Scientist: How does a small helical binder cover a surface where hydrophobic side chains lie among acids and arginines? The target is a bacterial addiction module antidote protein of the HigA family.

Its sequence is: MARTPVHPGEILKDELAEMGVNAAQLARYIKVPNNRLYQILDGRRAITADTALRLGKWFGMSAAFWLNLQNSYELRMAEKAIGKEIQAIPTRSRDELRKVSPE

The starting 72-residue minibinder is: MSEREKKINKIMEDISNEFKKQGLDVESKRVQRFLAGMREIIEEAFKSKTEKEIEALVNSLVEDTLKRKGRR

Predicted complex (target, then binder):
Amino acid sequence: MARTPVHPGEILKDELAEMGVNAAQLARYIKVPNNRLYQILDGRRAITADTALRLGKWFGMSAAFWLNLQNSYELRMAEKAIGKEIQAIPTRSRDELRKVSPE
Amino acid sequence: MSEREKKINKIMEDISNEFKKQGLDVESKRVQRFLAGMREIIEEAFKSKTEKEIEALVNSLVEDTLKRKGRR
Repeated sequence: MARTPVHPGEILKDELAEMGVNAAQLARYIKVPNNRLYQILDGRRAITADTALRLGKWFGMSAAFWLNLQNSYELRMAEKAIGKEIQAIPTRSRDELRKVSPE
Repeated sequence: MSEREKKINKIMEDISNEFKKQGLDVESKRVQRFLAGMREIIEEAFKSKTEKEIEALVNSLVEDTLKRKGRR
């Protein structure tokens, strides 16, 4: 059964609340526009590598954590939207892995 | 329950137990949401990665989290 994917913004929101830091303060600390963080926290904007590096530095953890969450979210949302269509695509065999240059 | 799902459940149980040992409140809504995010990353990894790659990913995720949350 498919689960509702966790948007990275929800985790970021929880962490800010724990620290008593609001979005405007964080935007100042990591030097990004306020609107970028508002959209991320609302789940309307992806965390890019640039943002992930800034968050990682400020939180004291690797940027990869934020990017992995973003990738998982995007894949889970796409699976919910087009999963049946994807299931209809055949899986190629190893012998069919000849290089093909699509144009 | 599939074999893959059993493996993921075991991994998540191990992670939760390690977080408890490090002093994190695993029953809090904050930590539970964090663990849910980690589960999603691991579930996605099982679709395309080898068992060795998944072990490395899990170790990296736990180490990053403990550096951030287990700081005393």

Colleague: It has to suit both shape and charge. All structures and binding outcomes here are computed, with no experimental measurement behind them. Each step makes one substitution in the baseline, the best design so far, and is compared with it.

Scientist: What does p.Arg33Lys do in the binder's second helix?

Colleague: It scores below the baseline. Arg33 lies against target Glu10, Ile11 and Asp14, forming salt bridges with both acids. Lysine keeps the charge but yields no reliable model of the complex, so the cause is uncertain.

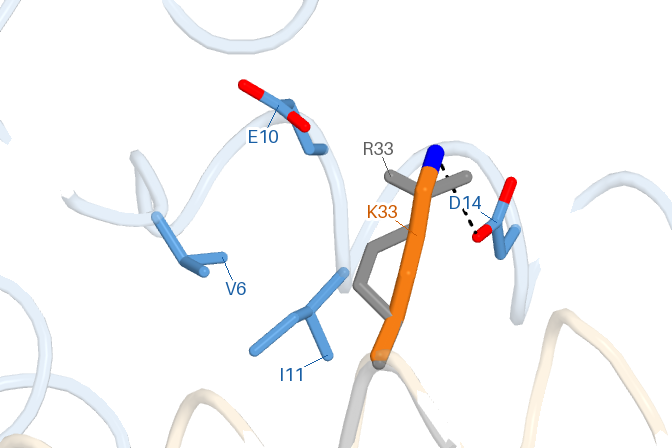
Binder p.Arg33Lys, with the old side chain gray, the new one orange, and target Val6, Glu10, Ile11 and Asp14 blue. These views use one predicted model apiece and draw its polar contacts as dashes; the text goes by what most predictions agree on, which may be fewer bonds.

Scientist: And p.Glu44Arg, further along that helix?

Colleague: Predicted binding is about the same, so the baseline stays. Arginine keeps the contact with target Leu75 and turns a like-charge encounter with target Glu79 into a salt bridge. However, it approaches the target's positive Arg76, perhaps trading one repulsion for another.

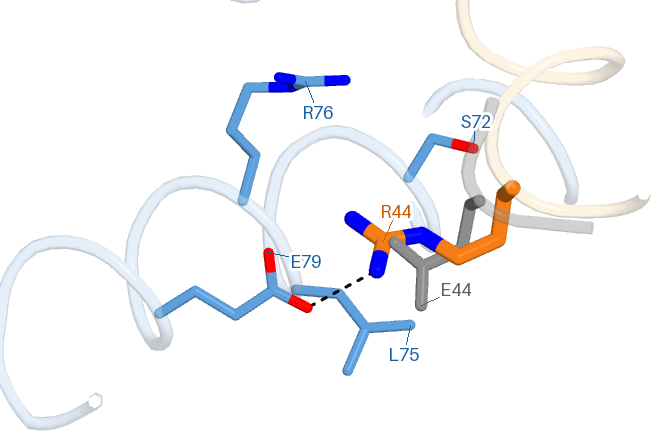
Binder p.Glu44Arg with target Ser72, Leu75, Arg76 and Glu79.

Scientist: What about p.Ile41Trp, also in helix 2?

Colleague: It is predicted to be harmful. Ile41 rests against target Asn68 and Leu69, and the tryptophan variant cannot be placed with confidence. Its large ring may need more room than this spot offers.

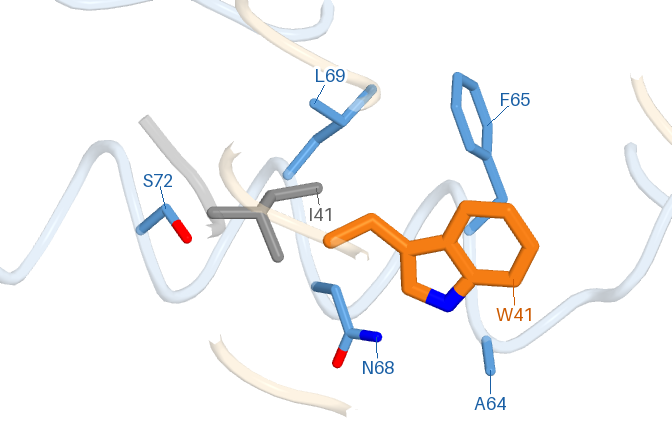
Binder p.Ile41Trp with target Phe65, Asn68, Leu69 and Ser72.

Scientist: How does nearby p.Glu43Asp fare?

Colleague: It scores level with the baseline and is not kept. Glu43 forms salt bridges with target Arg3 and Arg76, while the shorter aspartate finds no lasting partner. Those bridges appear dispensable in this design.

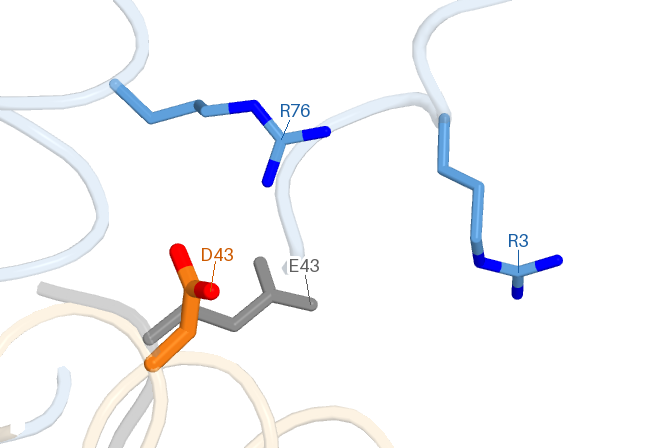
Binder p.Glu43Asp with target Arg3 and Arg76.

Scientist: What happens with p.Glu40Asn, one turn earlier?

Colleague: Predicted binding is stronger, and Asn40 enters the baseline. Glutamate touched target Pro5 and Val6 and hydrogen-bonded to the Val6 backbone. Asparagine instead lies against target Arg76, with a hydrogen bond involving backbone. A shorter, neutral polar group may fit this spot more comfortably.

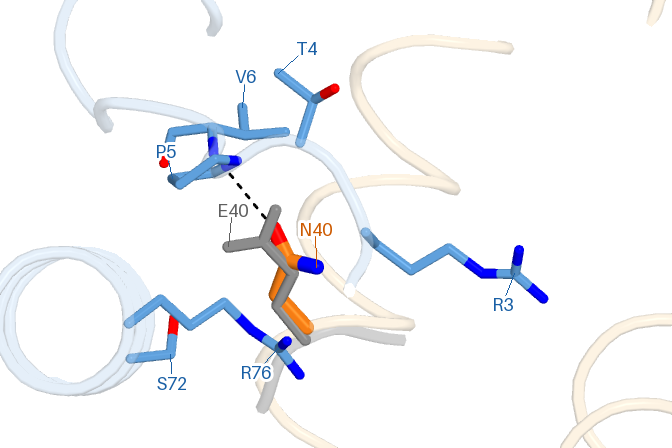
Binder p.Glu40Asn with target Arg3, Pro5, Val6 and Arg76.

Scientist: And p.Asp64Ala, in helix 3?

Colleague: That scores below the new baseline. Asp64 contacts target Met61 and hydrogen-bonds to target Ser62, whereas alanine only grazes these loop residues. A methyl group cannot accept that hydrogen bond, which probably explains the loss.

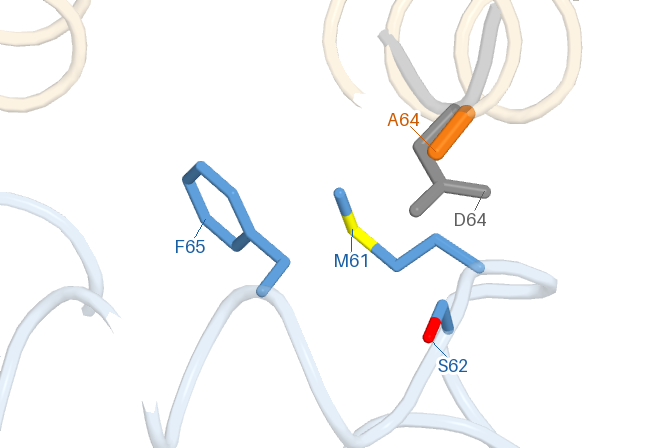
Binder p.Asp64Ala with target Met61, Ser62 and Phe65.

Scientist: What comes of p.Lys29His, early in helix 2?

Colleague: It is predicted to be harmless, though it is not adopted. Lys29 only brushes target Asp14, and histidine makes no persistent contact, so little seems to be at stake.

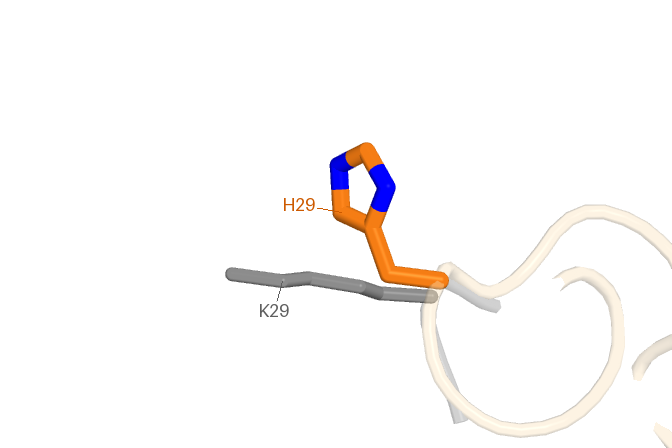
Binder p.Lys29His, with no target residue close enough to be drawn.

Scientist: How about p.Leu61Pro, in helix 3?

Colleague: Predicted binding is weaker. Leu61 makes only glancing contact with target Phe65, yet the proline variant has no dependable bound arrangement. Proline lacks the backbone hydrogen needed for helical bonding, so it may distort the binder itself.

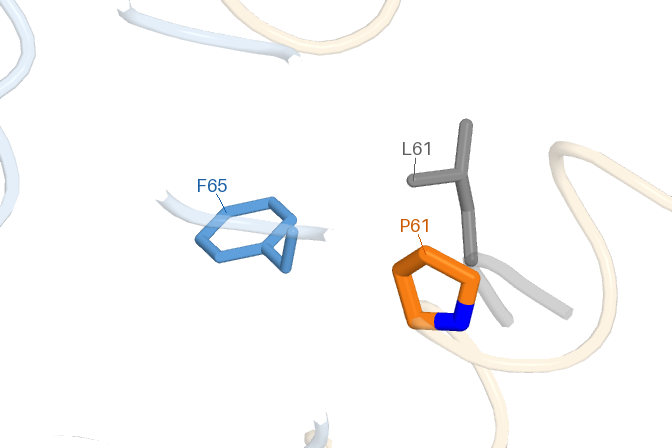
Binder p.Leu61Pro with target Phe65.

Scientist: Back in helix 2, what does p.Glu43Lys do?

Colleague: It is predicted to be harmful. In this baseline, Glu43 forms a salt bridge with target Arg76; with lysine, the binder's placement is uncertain. Aspartate earlier gave up the bridges without penalty, so repulsion from the target's arginines is a likelier cause than the missing bridge alone.

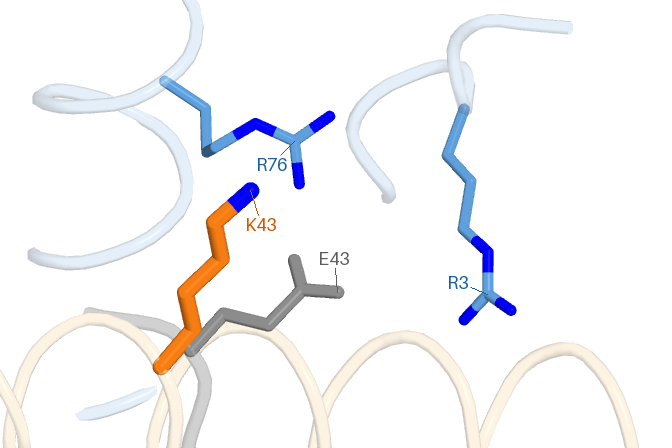
Binder p.Glu43Lys with target Arg3 and Arg76.

Scientist: And p.Ala36Val, in the same helix?

Colleague: Predicted binding hardly moves, and alanine stays. Valine turns a marginal contact with target Val6 into proper packing, but that added hydrophobic contact apparently contributes little.

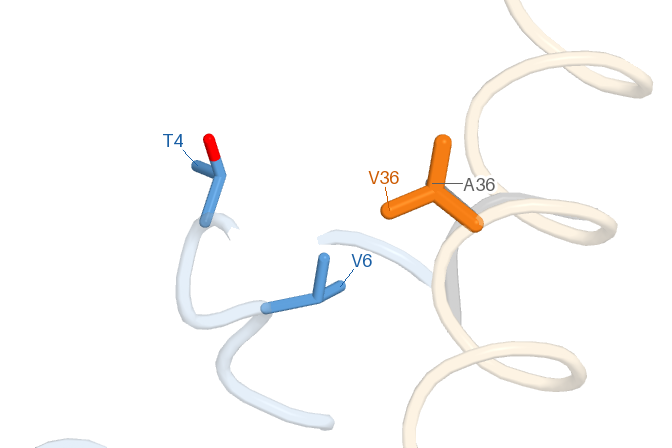
Binder p.Ala36Val with target Thr4 and Val6.

Scientist: What about p.Gly37Asp, next door?

Colleague: It scores far below the baseline. Gly37 lightly touches target Val6, Ile11 and Leu69, and the aspartate variant gives no trustworthy complex. Glycine probably lets the helix approach this hydrophobic patch, where aspartate would add bulk and bury a charge.

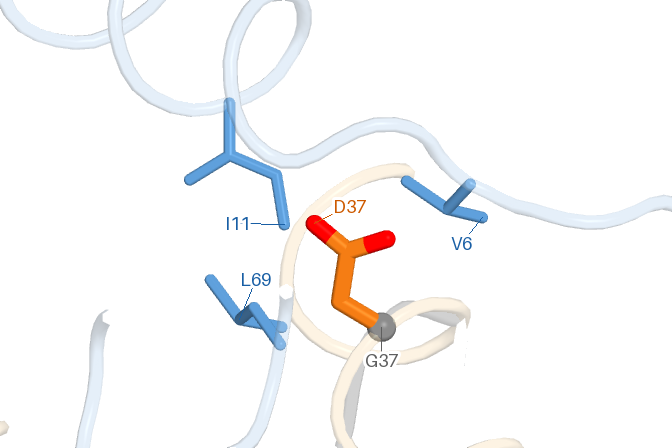
Binder p.Gly37Asp, laid onto the earlier design's pose, with target Val6, Ile11 and Leu69.

Scientist: How does p.Glu44Asp compare?

Colleague: It scores above the baseline and is carried forward. Glu44 lay against target Ser72 and Leu75, near the target's negative Glu79. Aspartate hydrogen-bonds to Ser72 and forms a salt bridge with target Arg76. The shorter acid seems to reach useful partners while avoiding the like charges that both glutamate and arginine met.

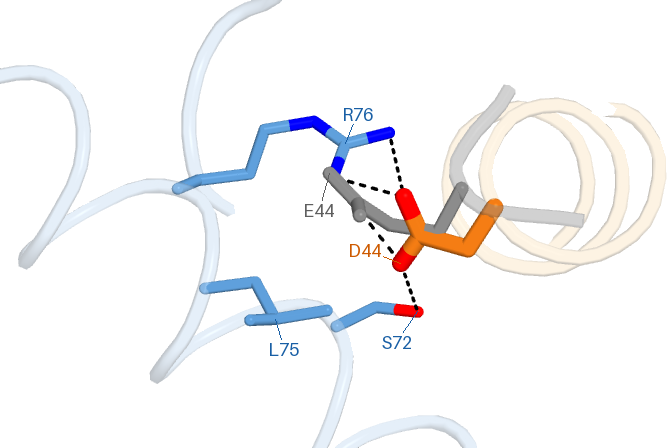
Binder p.Glu44Asp with target Ser72, Leu75 and Arg76.

Scientist: What does p.Arg68Leu do, late in helix 3?

Colleague: Predicted binding is far stronger, and Leu68 joins the baseline. In the preceding design, Arg68 merely skimmed target Phe59. Leucine nestles among target Glu15, Phe59, Met61, Phe65 and Trp66, a largely hydrophobic pocket that plausibly prefers a nonpolar occupant. Its neighbours gain contacts too: binder Asp64 settles against target Ser62 and Phe65, and binder Lys67 against target Met61.

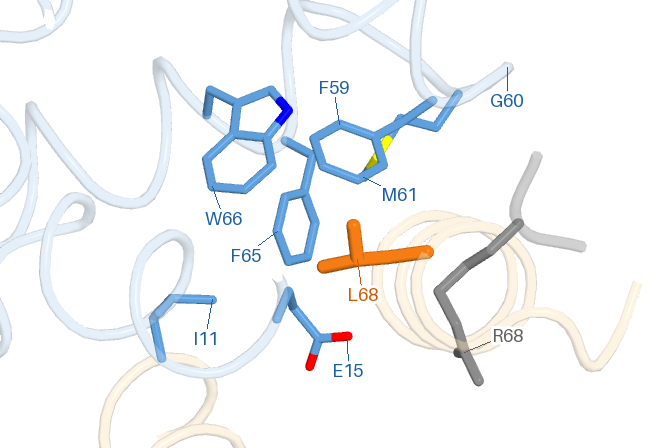
Binder p.Arg68Leu with target Glu15, Phe59, Met61, Phe65 and Trp66.

Scientist: And p.Glu5Arg, in helix 1?

Colleague: This step is predicted to be neutral, so glutamate remains. The salt bridge from Glu5 to target Arg3 disappears and arginine holds no contact in its place, suggesting that this pairing matters little.

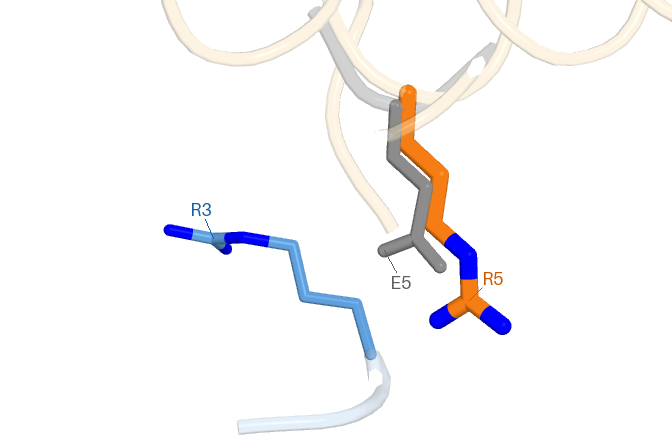
Binder p.Glu5Arg with target Arg3.

Scientist: What follows from p.Leu68Asn?

Colleague: Predicted binding is far weaker. Of leucine's partners in the target pocket, asparagine retains only Met61, and the packing gained by binder Asp64 and Lys67 goes too. Asparagine is roughly leucine's shape but polar, which supports the idea that this pocket needs hydrophobic contact.

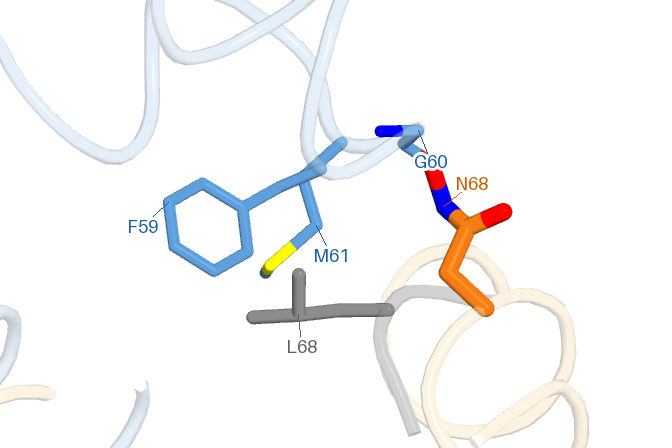
Binder p.Leu68Asn, with the old binder laid onto the new pose, beside target Phe59, Gly60 and Met61.

Scientist: How does p.Arg33Leu fare in helix 2?

Colleague: It scores about even with the baseline, which keeps arginine. Leucine loses the salt bridges to target Glu10 and Asp14 but lies against target Val6, Glu10 and Ile11. Elsewhere, binder Lys69 gains a bridge to target Glu18, while binder Leu68 loses touch with target Phe65. These changes may cancel. Positive charge thus seems optional at position 33, and the contacts leave lysine's poorer result unexplained.

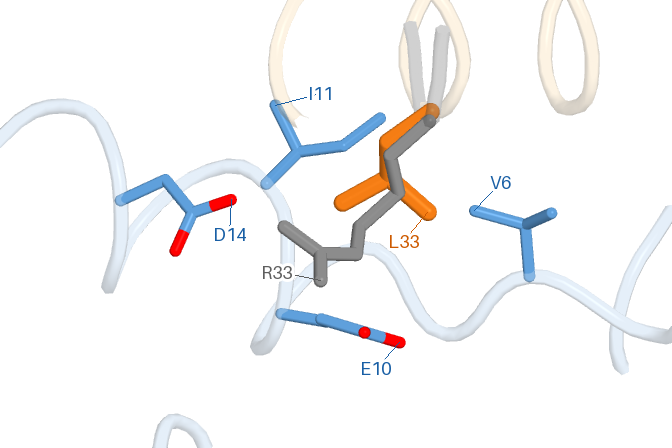
Binder p.Arg33Leu with target Val6, Glu10, Ile11 and Asp14.

Scientist: And the adjacent p.Phe34Val?

Colleague: It is predicted to be helpful and is kept. Phenylalanine touched target Ile11, Glu15 and Phe65, while valine touches only Ile11. Meanwhile, binder Arg30 gains packing against target Glu15, and binder Arg33 against target Asp14. The smaller hydrophobic side chain may let its neighbours sit closer.

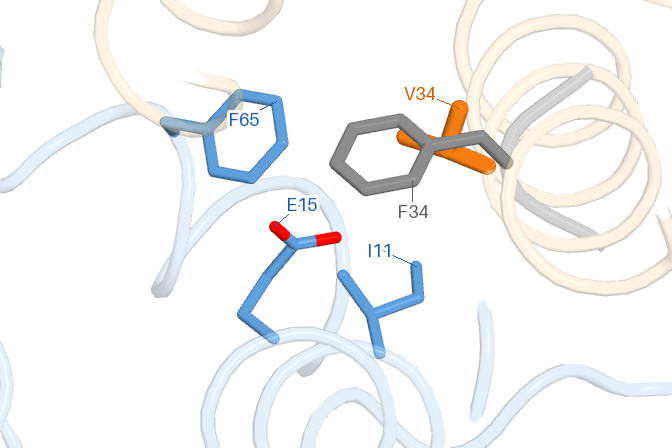
Binder p.Phe34Val with target Ile11, Glu15 and Phe65.

Scientist: What about p.Met1Pro, at the binder's amino terminus?

Colleague: Predicted binding is essentially unchanged, and methionine stays. Neither residue keeps contact with the target, and in this terminal loop proline probably has no helix to disturb.

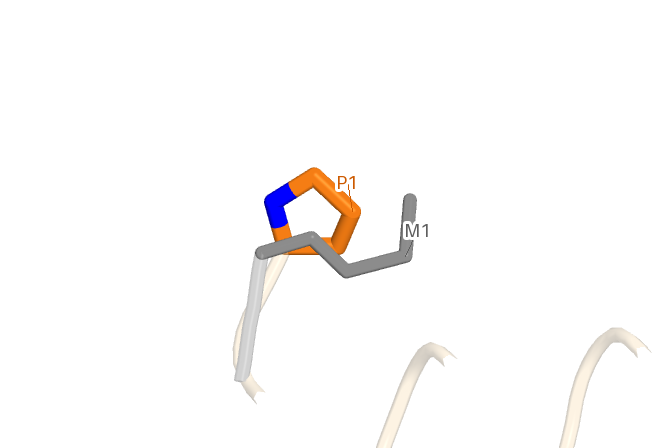
Binder p.Met1Pro, with no target residue near enough to be drawn.

Scientist: Which design ranks highest overall?

Colleague: The one carrying p.Phe34Val/p.Glu40Asn/p.Glu44Asp/p.Arg68Leu. It scores far above the start, and its interface is predicted with confidence.

Its sequence is: MSEREKKINKIMEDISNEFKKQGLDVESKRVQRVLAGMRNIIEDAFKSKTEKEIEALVNSLVEDTLKLKGRR

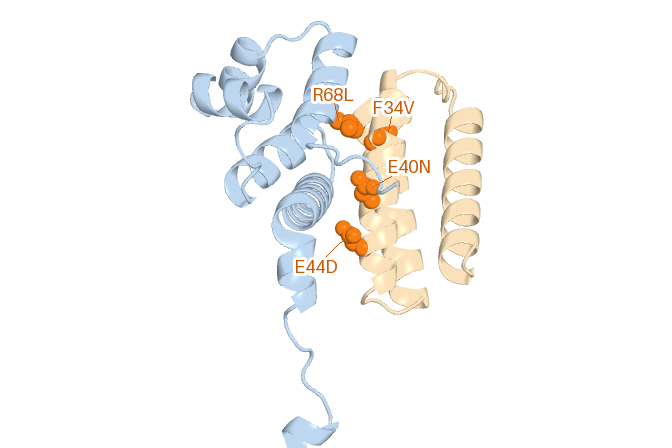
The whole final complex, with the target pale blue, the binder pale orange, and side chains that differ from the start as orange spheres.

Scientist: So what does this target want from a binder?

Colleague: The predictions favor an interface carried by helices 2 and 3. On helix 3, they favor a hydrophobic Leu68 in the target pocket around Phe59, Met61, Phe65 and Trp66, supported by binder Asp64 hydrogen-bonding to target Ser62.

On helix 2, they favor modest bulk: Val34 against target Ile11, Gly37 facing the hydrophobic patch, and Ile41 against target Asn68 and Leu69. Short polar side chains suit binder positions 40 and 44, where asparagine and aspartate both engage target Arg76 and, in the final model, hydrogen-bond to the target's Thr4 backbone and Ser72 respectively. Binder position 33 accepts arginine or leucine, and the salt bridges from positions 5 and 43 appear optional.

In the binder, the predictions argue most strongly against aspartate at 37 and asparagine or arginine at 68. They also disfavor tryptophan at 41, lysine at 33 or 43, alanine at 64, and proline within the helix at 61.